Substitutions in a minibinder against an Alkalimonas LprI-like protein

The target was a lysozyme inhibitor LprI-like N-terminal domain-containing protein from Alkalimonas, and the sequence used may be a single domain of it. The site was almost entirely helical, with aromatic and aliphatic side chains lying among glutamines and charged residues. All structures and binding effects described here were computed, and none was measured.

Target sequence: MIFSLTLLAVSLHTAAIEELCPWPESGSQQQRYHQQLSCYDRELVKARRSLAQWEQHHTFVLQQHSQRTGRPAAFNSFKSAQETFAQLKEQHCRWQYQLQLPDVQQGAAYYKRCQLQLIKQRTEQLESLAAR

Starting binder, 69 residues: DDEIDEQIEFLEALLDFLQDLLEAIEDESSDDDDDDDSEDIEEEISALKSAIDKISEAIYELEKKRDNQ

A model of the two together, with the target as the first chain:
Amino acid sequence: MIFSLTLLAVSLHTAAIEELCPWPESGSQQQRYHQQLSCYDRELVKARRSLAQWEQHHTFVLQQHSQRTGRPAAFNSFKSAQETFAQLKEQHCRWQYQLQLPDVQQGAAYYKRCQLQLIKQRTEQLESLAAR
Amino acid sequence: DDEIDEQIEFLEALLDFLQDLLEAIEDESSDDDDDDDSEDIEEEISALKSAIDKISEAIYELEKKRDNQ
Repeated sequence: MIFSLTLLAVSLHTAAIEELCPWPESGSQQQRYHQQLSCYDRELVKARRSLAQWEQHHTFVLQQHSQRTGRPAAFNSFKSAQETFAQLKEQHCRWQYQLQLPDVQQGAAYYKRCQLQLIKQRTEQLESLAAR
Repeated sequence: DDEIDEQIEFLEALLDFLQDLLEAIEDESSDDDDDDDSEDIEEEISALKSAIDKISEAIYELEKKRDNQ
């Protein structure tokens, strides 16, 4: 039963991450955690690179706007927004890790999945804004 | 044994993660403010350090076991 009504866009992002790095079907529990954490790490490298590319894109566009108009406010607000996003991401994913303690293996998995989800969501937002 | 090497690799990855998390928390608590609620932060830091120590000991024992073969 895959076709649920499209209720919320946010839940689609969560499902995509779980399909990208699913819990392995075989192996010991330690082997399964190792495979899942390795998958998250590989996907995090790609997701961080993509976010950085879109941040650079908006930085360039907003610097040109500042030079053209003499008004740096939009550029400064974008920089502050991305700094705030980085702080929110770290703190939000930290308490998800803390909830799993003393299970450090599951904590690491929850933390990394949280990081990946937030980075991909932010990247999509920046990409959508550039298409305008 | 190759199984010991796999166990060491996993524990080292977990250790790296915990060490990075500890550094992030310590940087936040020392840079921002003098009068935050340090007891809650200290408990979290102590728990992370204990987990790091236990994993470090496990790695050491596995490396010793491997080297004595």

The starting binder met the target mainly through its first helix. Binder Phe10 lay against target Gln30, Tyr33, His34 and Gln105, and binder Leu14 against target Val104 and Gln105. Binder Phe17, Leu18 and Leu21 gathered around target Tyr97, while binder Ile25 and Glu28 met target Arg94. From the second helix, binder Glu44 hydrogen-bonded to target Gln98. Every substitution was made in the binder, and each candidate was compared with the parent, meaning the best design up to that point.

The first candidate carried Phe10Lys and ranked lower than the parent. The phenylalanine had rested on target Gln30, Tyr33, His34 and Gln105, whereas the lysine variant could not be placed on the target with confidence. A flexible, charged chain was probably a poor replacement for a nonpolar ring in this partly aromatic patch.

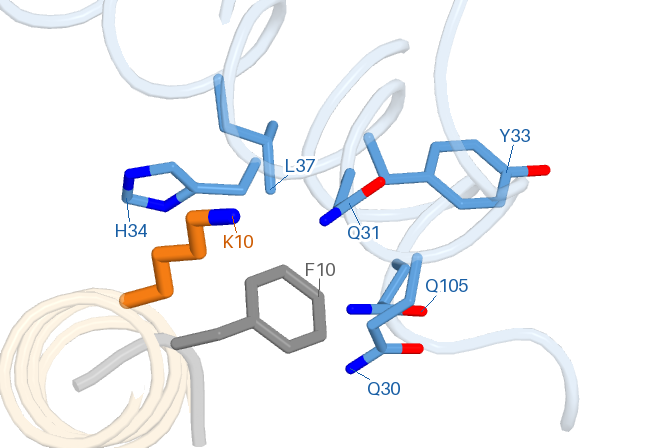
Phe10Lys near target Gln30, Tyr33, His34 and Gln105, with the old side chain in gray, the new one in orange and target residues in blue. In every panel, a dashed line is a polar contact in that particular model; the text goes by what most predictions agree on, which may be fewer bonds.

With Tyr60Lys, predicted affinity fell. Binder Tyr60, in the second helix, had made no consistent contact with the target, yet the variant had no reliable docked position. The contacts did not explain this, and the starting design remained the parent.

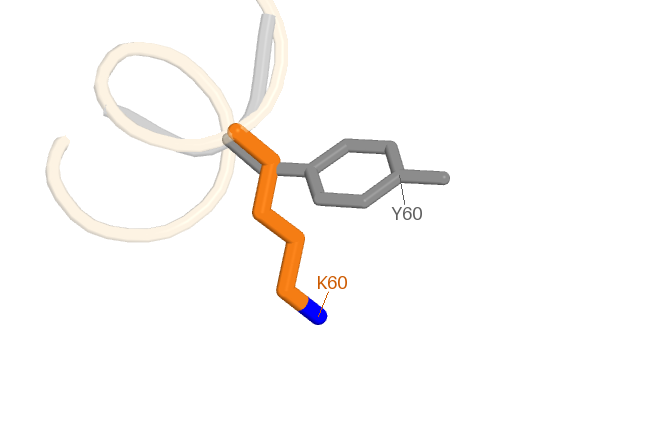
Tyr60Lys, overlaid on the parent's pose, with no target residue near enough to be drawn.

Ala13Tyr, Glu44Asp and Ala51His together gave a far better predicted binder. Neither alanine had engaged the target steadily. The new Tyr13 reached target Leu37, Asp41 and Lys112 and hydrogen-bonded to Asp41, a good match for a side chain with both a nonpolar ring and a hydroxyl. Binder His51 settled against target Val104, although binder Leu14 lost touch with that residue. The shorter Asp44 only grazed target Gln98, giving up the glutamate's hydrogen bond. The added contacts plausibly outweighed the losses, but no substitution could be credited alone. All three were carried forward.

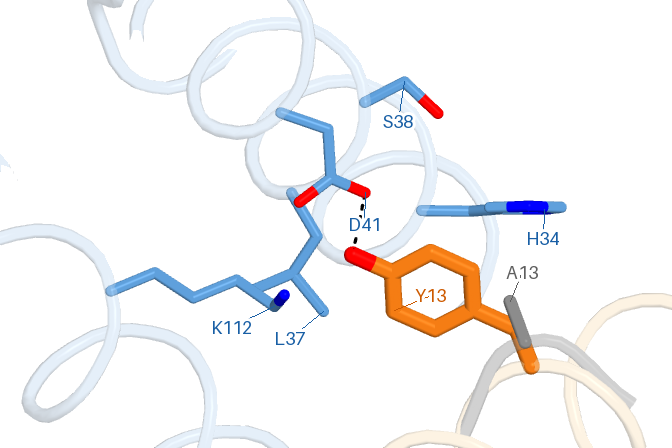
Ala13Tyr with target His34, Leu37, Ser38, Asp41 and Lys112.

The candidate combining Asp31Ser, Leu48Phe and Tyr60Lys ranked higher. Binder Phe48 lay on target Tyr97, as the leucine had, and binder Leu14 regained target Val104. Binder positions 31, in the loop, and 60 had no lasting target contact before or after. An aromatic ring may have suited the tyrosine better, though this was not tested separately. The candidate became the parent, bringing along Tyr60Lys, which had been unfavorable by itself in the starting design.

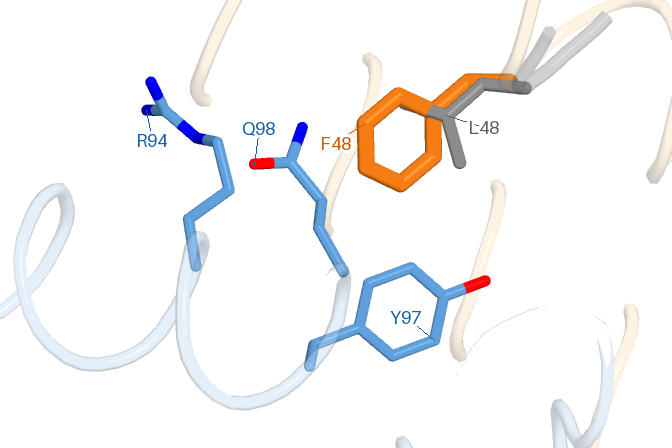
Leu48Phe with target Arg94, Tyr97 and Gln98.

Glu6Arg, Glu9Arg and Phe10Ile left predicted affinity about where it was. Binder Arg6 leaned on target Gln31 in place of the glutamate's hydrogen bond, and Arg9 gave up the contact that Glu9 had made with target His34. Binder Ile10 kept target Gln30 and His34 but did not reach Tyr33, Leu37 or Gln105, and binder Tyr13 lost target Lys112. A smaller hydrophobic residue thus seemed tolerable at position 10, at least alongside these arginines. The parent was retained.

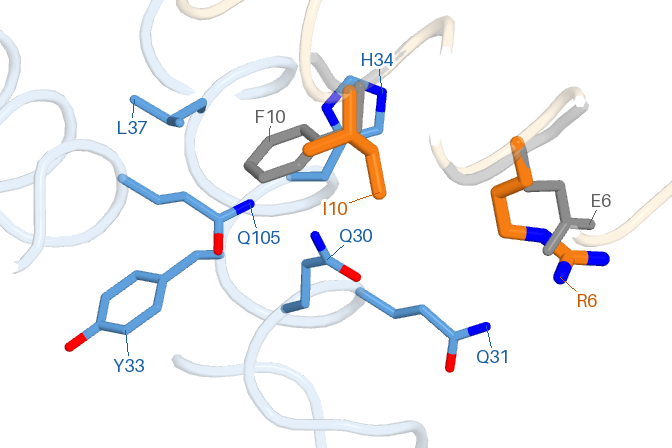
Phe10Ile and Glu6Arg with target Gln30, Gln31, Tyr33, His34, Leu37 and Gln105.

Ile25Ala was computed to be favorable. The isoleucine had pressed against target Arg94, which the alanine scarcely reached. Contacts appeared elsewhere, however: binder Phe48 now met Arg94, binder Glu28 hydrogen-bonded to target Gln91, and binder Asp44 hydrogen-bonded to target Gln98. Removing the branched side chain may have made room for the arginine and let both binder helices seat more closely. Ala25 was carried forward.

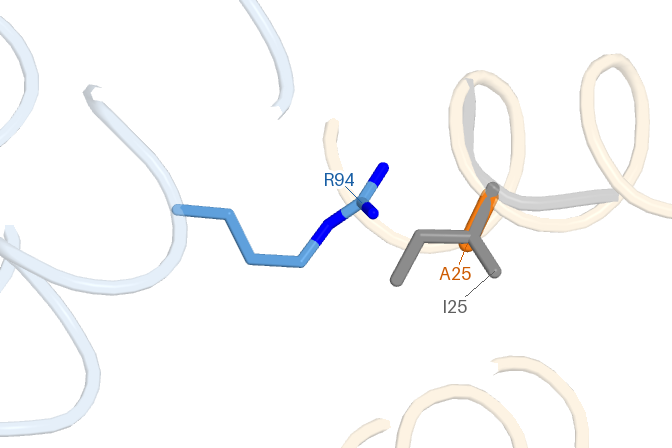
Ile25Ala beside target Arg94.

A candidate with Leu18Phe, Leu21Val and Phe48Tyr was much less likely to bind, by the model. All three original residues had touched target Tyr97, with Leu18 also on target Val104, Leu21 on target Tyr111 and Phe48 on target Arg94. No dependable complex emerged for the variant. Enlarging one side chain, shortening another and adding a hydroxyl to the third probably spoiled the fit around Tyr97, though the share of each was unknown.

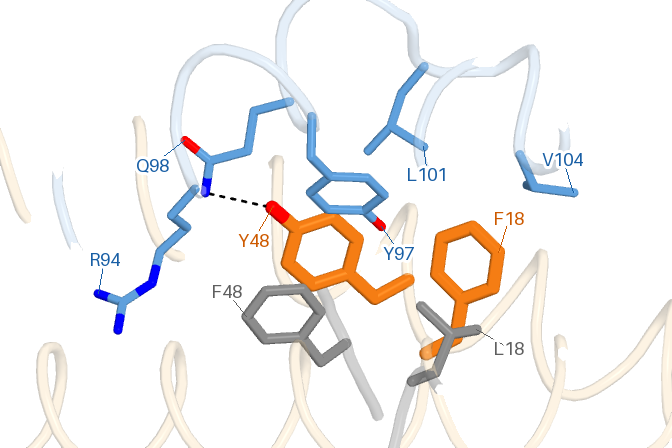
Phe48Tyr and Leu18Phe with target Arg94, Tyr97, Gln98, Leu101 and Val104.

Phe10Arg, Leu18Ala and Leu21Arg ranked far lower. The model could not settle on a binding mode. Charged side chains had replaced the binder's hydrophobic contacts with the target's Tyr33 and His34 patch and with its Tyr97 and Tyr111, while alanine removed most of the side chain that had met target Tyr97 and Val104. Together these changes likely stripped too much nonpolar surface from the first helix.

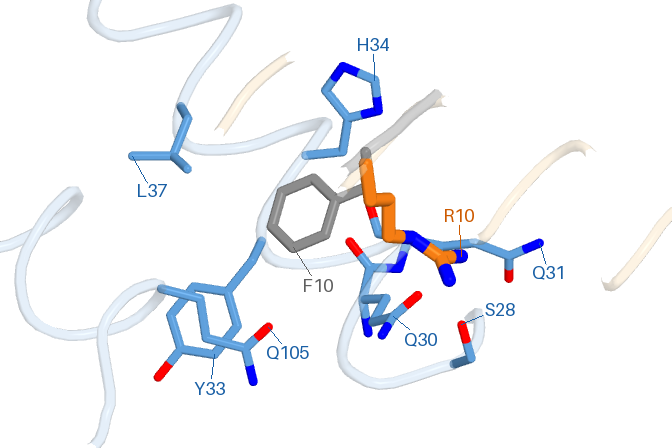
Phe10Arg, overlaid on the parent's pose, with target Gln30, Tyr33, His34, Leu37 and Gln105.

Glu6Leu made no appreciable difference to the ranking. The glutamate's hydrogen bond to target Gln31 gave way to a glancing contact, and binder Leu14 lost target Gln105. That bond, near the end of the helix, apparently contributed little, perhaps because water could satisfy the same groups. The parent stayed as it was.

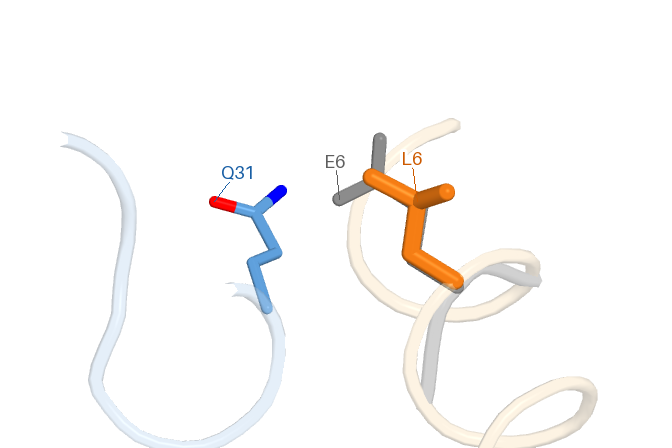
Glu6Leu beside target Gln31.

For Leu14Ile, Ile41Leu and Asp44Gly, predicted affinity fell. Binder Leu14 had sat against target Val104 and Gln105, but the isoleucine merely brushed target Leu37, Val104 and Ala108. Glycine gave up the hydrogen bond to target Gln98, and binder position 41 stayed at the fringe of target Arg94. Binder Phe48 also lost Arg94. A new hydrogen bond from binder Tyr13 to the backbone of target Leu37 and packing of binder Glu28 on target Gln91 evidently did not compensate. Looser packing and a helix-weakening glycine were both plausible causes.

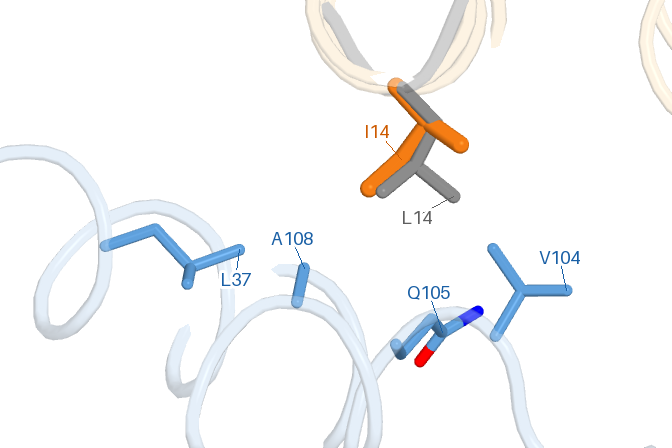
Leu14Ile with target Leu37, Val104, Gln105 and Ala108.

Leu21Gln produced a far poorer predicted binder. The leucine had lain against the rings of target Tyr97 and Tyr111, and with glutamine the placement of the binder became uncertain. Since the two side chains are similar in size, the likely cost was putting a polar amide on a surface suited to hydrocarbon. This single substitution showed that a change at position 21 was enough to undo the modelled interface.

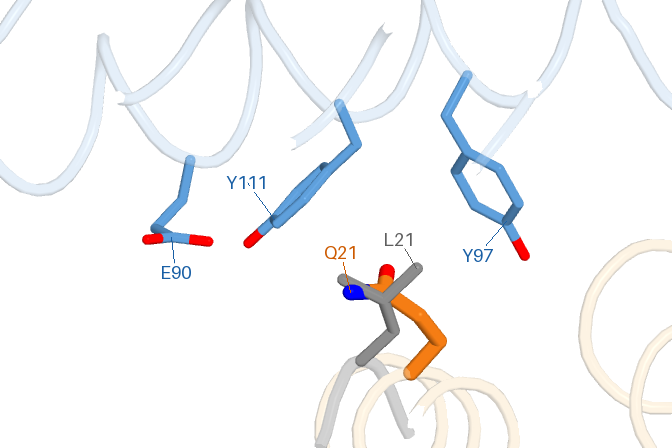
Leu21Gln with target Glu90, Tyr97 and Tyr111.

Phe17Tyr, Ile41Met and Asp44Glu were computed to be strongly unfavorable as a set. Binder Phe17 had nestled among target Tyr97, Ala108, Tyr111 and Lys112, Ile41 had skimmed target Arg94, and Asp44 had bonded to target Gln98. The variant yielded no trustworthy pose. An added hydroxyl may have been hard to accommodate in the enclosed space at position 17. Glutamate at 44 had reached Gln98 in the starting design, making it a less obvious suspect, but neither was isolated.

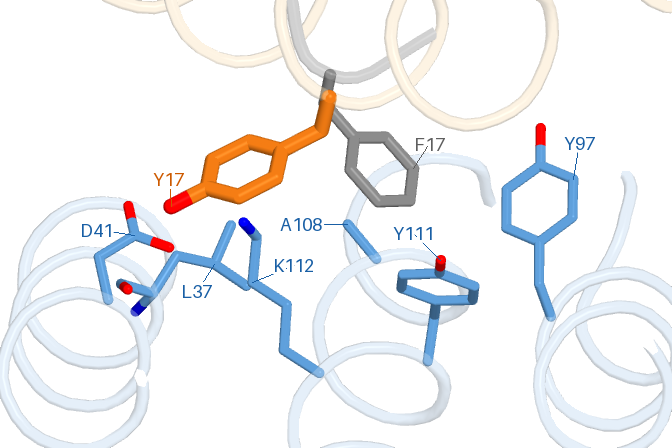
Phe17Tyr, overlaid on the parent's pose, with target Tyr97, Ala108, Tyr111 and Lys112.

With Phe10Ser, Ile41Trp and His51Tyr, the design ranked far lower. No convincing complex was found. Serine could hardly have covered the target's Tyr33, His34 and Leu37 as the phenylalanine had, consistent with the other polar residues tried at position 10. The larger rings might also have crowded target Arg94, near binder position 41, or target Leu101, on which binder His51 rested in this parent.

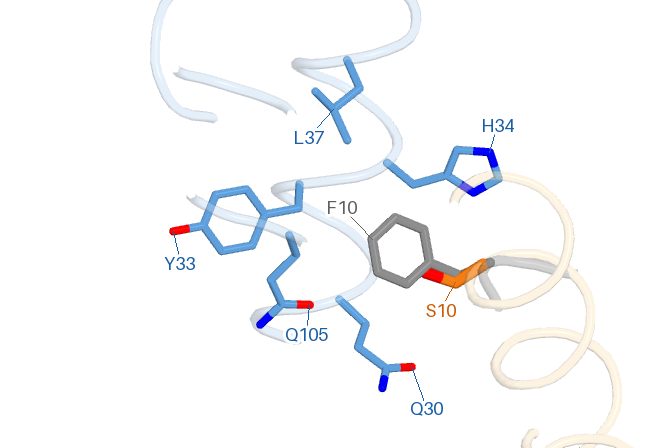
Phe10Ser, overlaid on the parent's pose, with target Gln30, Tyr33, His34, Leu37 and Gln105.

Tyr13Ala, Ala24Asn and His51Glu sharply lowered predicted affinity. The binder no longer had a well-defined position. Alanine removed the ring that had met target His34 and Leu37, along with its hydrogen bond to target Asp41. Asparagine added polar bulk where binder Ala24 had touched target Glu90, and glutamate put a charge where binder His51 had met target Leu101. The result fitted a role for Tyr13 and His51, which had entered together, without separating them.

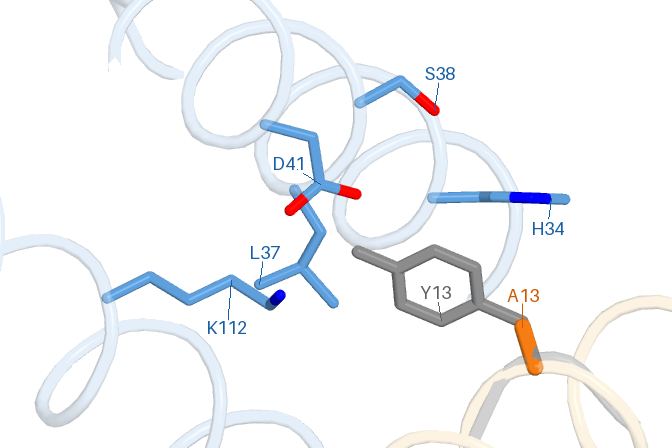
Tyr13Ala, overlaid on the parent's pose, with target His34, Leu37, Asp41 and Lys112.

The combination of Tyr13His, Leu18Ile and Ala24Gly was much less likely to bind, by the model. Its docking was too uncertain to read contacts from. Histidine, being shorter than tyrosine, may have failed to span target Leu37 and Asp41. Isoleucine changed the shape presented to target Tyr97 and Val104, and glycine removed the methyl group next to target Glu90. Both also favor a helix less than the residues they replaced.

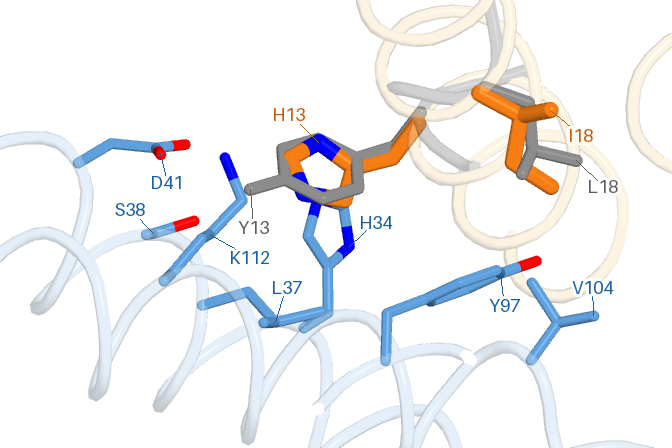
Tyr13His and Leu18Ile, overlaid on the parent's pose, with target Leu37, Asp41, Tyr97 and Val104.

Glu6Asn ranked level with the parent and was not adopted. The shorter asparagine came only just within reach of target Gln31, and the hydrogen bond disappeared. As with leucine and arginine at this position, losing it carried no evident cost.

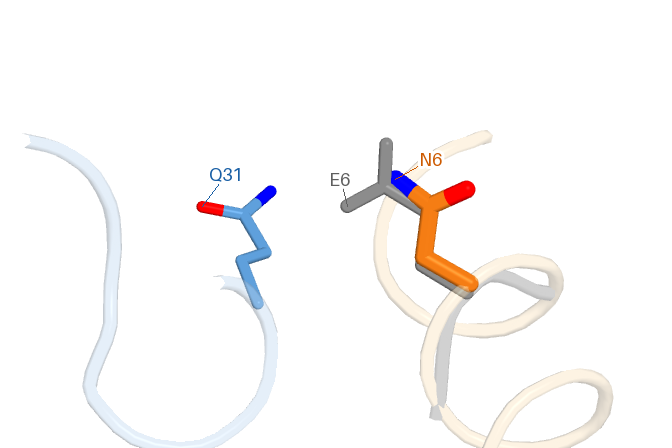
Glu6Asn beside target Gln31.

Ala24Leu, Asp33Ser and Ala47Asp gave a comparable predicted binder. Binder Leu24 touched target Glu90 as alanine had, suggesting room for a larger side chain, while binder positions 33 and 47 still had no regular contact with the target. Binder His51 picked up target Val104 and binder Tyr13 lost target His34, shifts that may have offset each other. The parent was kept.

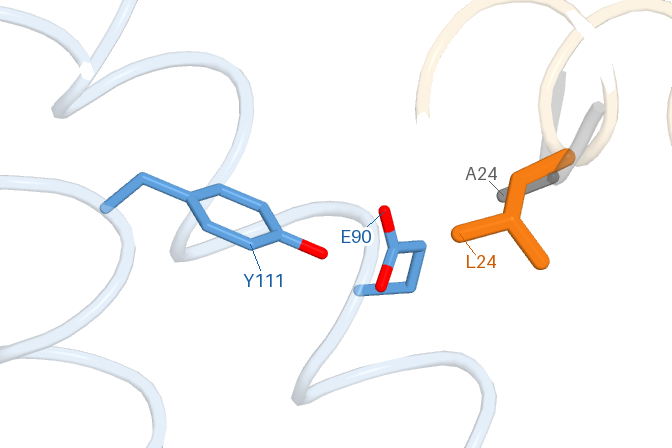
Ala24Leu with target Glu90 and Tyr111.

Glu6Gln, Tyr13Arg and Leu14Phe ranked far lower. The variant could not be docked reliably. Binder position 6, by target Gln31, had been permissive, so the other two substitutions were the likelier causes. Arginine could in principle pair with target Asp41, but it lacked the tyrosine's ring for covering target His34 and Leu37. Phenylalanine may have been too bulky where the leucine had met target Val104 and Gln105.

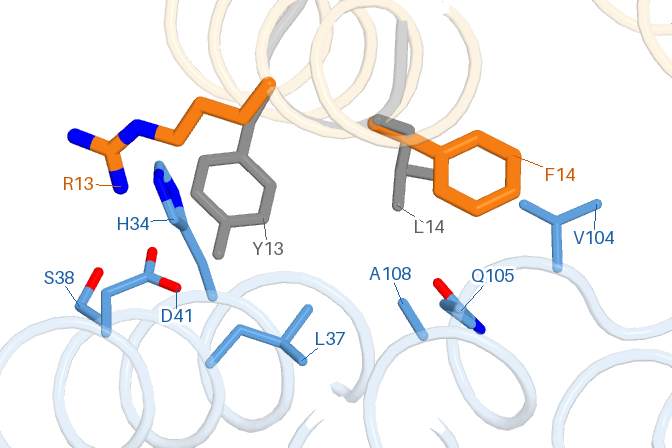
Tyr13Arg and Leu14Phe, overlaid on the parent's pose, with target His34, Leu37, Asp41, Val104 and Gln105.

Phe48Trp caused a large fall in predicted affinity. The tryptophan still lay on target Arg94 and Tyr97, and the only contact lost was between binder Leu14 and target Val104. The larger ring may have shifted the binder slightly, but the contacts did not account for the size of the effect.

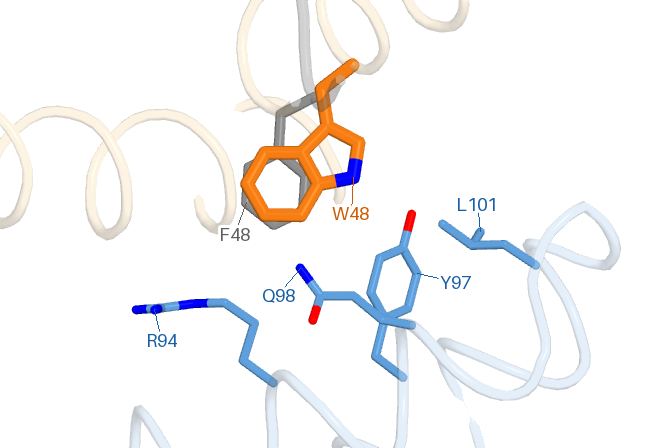
Phe48Trp with target Arg94, Tyr97, Gln98 and Leu101.

The best design overall was the parent established by Ile25Ala, which also carried Ala13Tyr, Asp31Ser, Glu44Asp, Leu48Phe, Ala51His and Tyr60Lys. It ranked far higher than the starting design, and its interface was predicted with confidence.

Final binder: DDEIDEQIEFLEYLLDFLQDLLEAAEDESSSDDDDDDSEDIEEDISAFKSHIDKISEAIKELEKKRDNQ

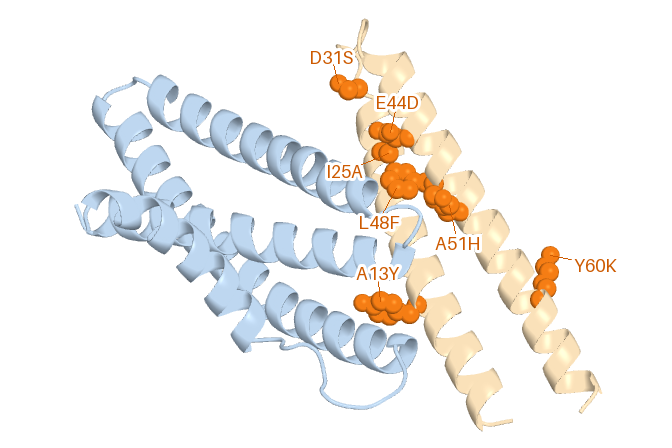
The whole final complex, with the target in pale blue, the binder in pale orange and the side chains that differ from the start as orange spheres.

For this target, the predictions favored a hydrophobic stripe along the binder's first helix. Phe10 covered target Tyr33, His34 and Leu37, Leu14 and Leu18 met target Val104, and Phe17, Leu18 and Leu21 surrounded target Tyr97. Binder Tyr13 added a ring and a hydrogen bond to target Asp41. Beside target Arg94, a small alanine was favored over isoleucine at binder position 25, with binder Glu28 forming a salt bridge to the arginine and a hydrogen bond to target Gln91. The second helix contributed Asp44 to target Gln98, Phe48 to target Arg94 and Tyr97, and His51 to target Leu101.

The clearest things to avoid, by the predictions, were polar or charged residues at binder positions 10 and 21 and tryptophan at 48. Every replacement for Tyr13, Leu14, Phe17 or Leu18 also came in a poorer predicted binder, though always alongside other substitutions. Binder position 6 accepted varied side chains, and isoleucine at 10 and leucine at 24 were tolerated in the combinations tried.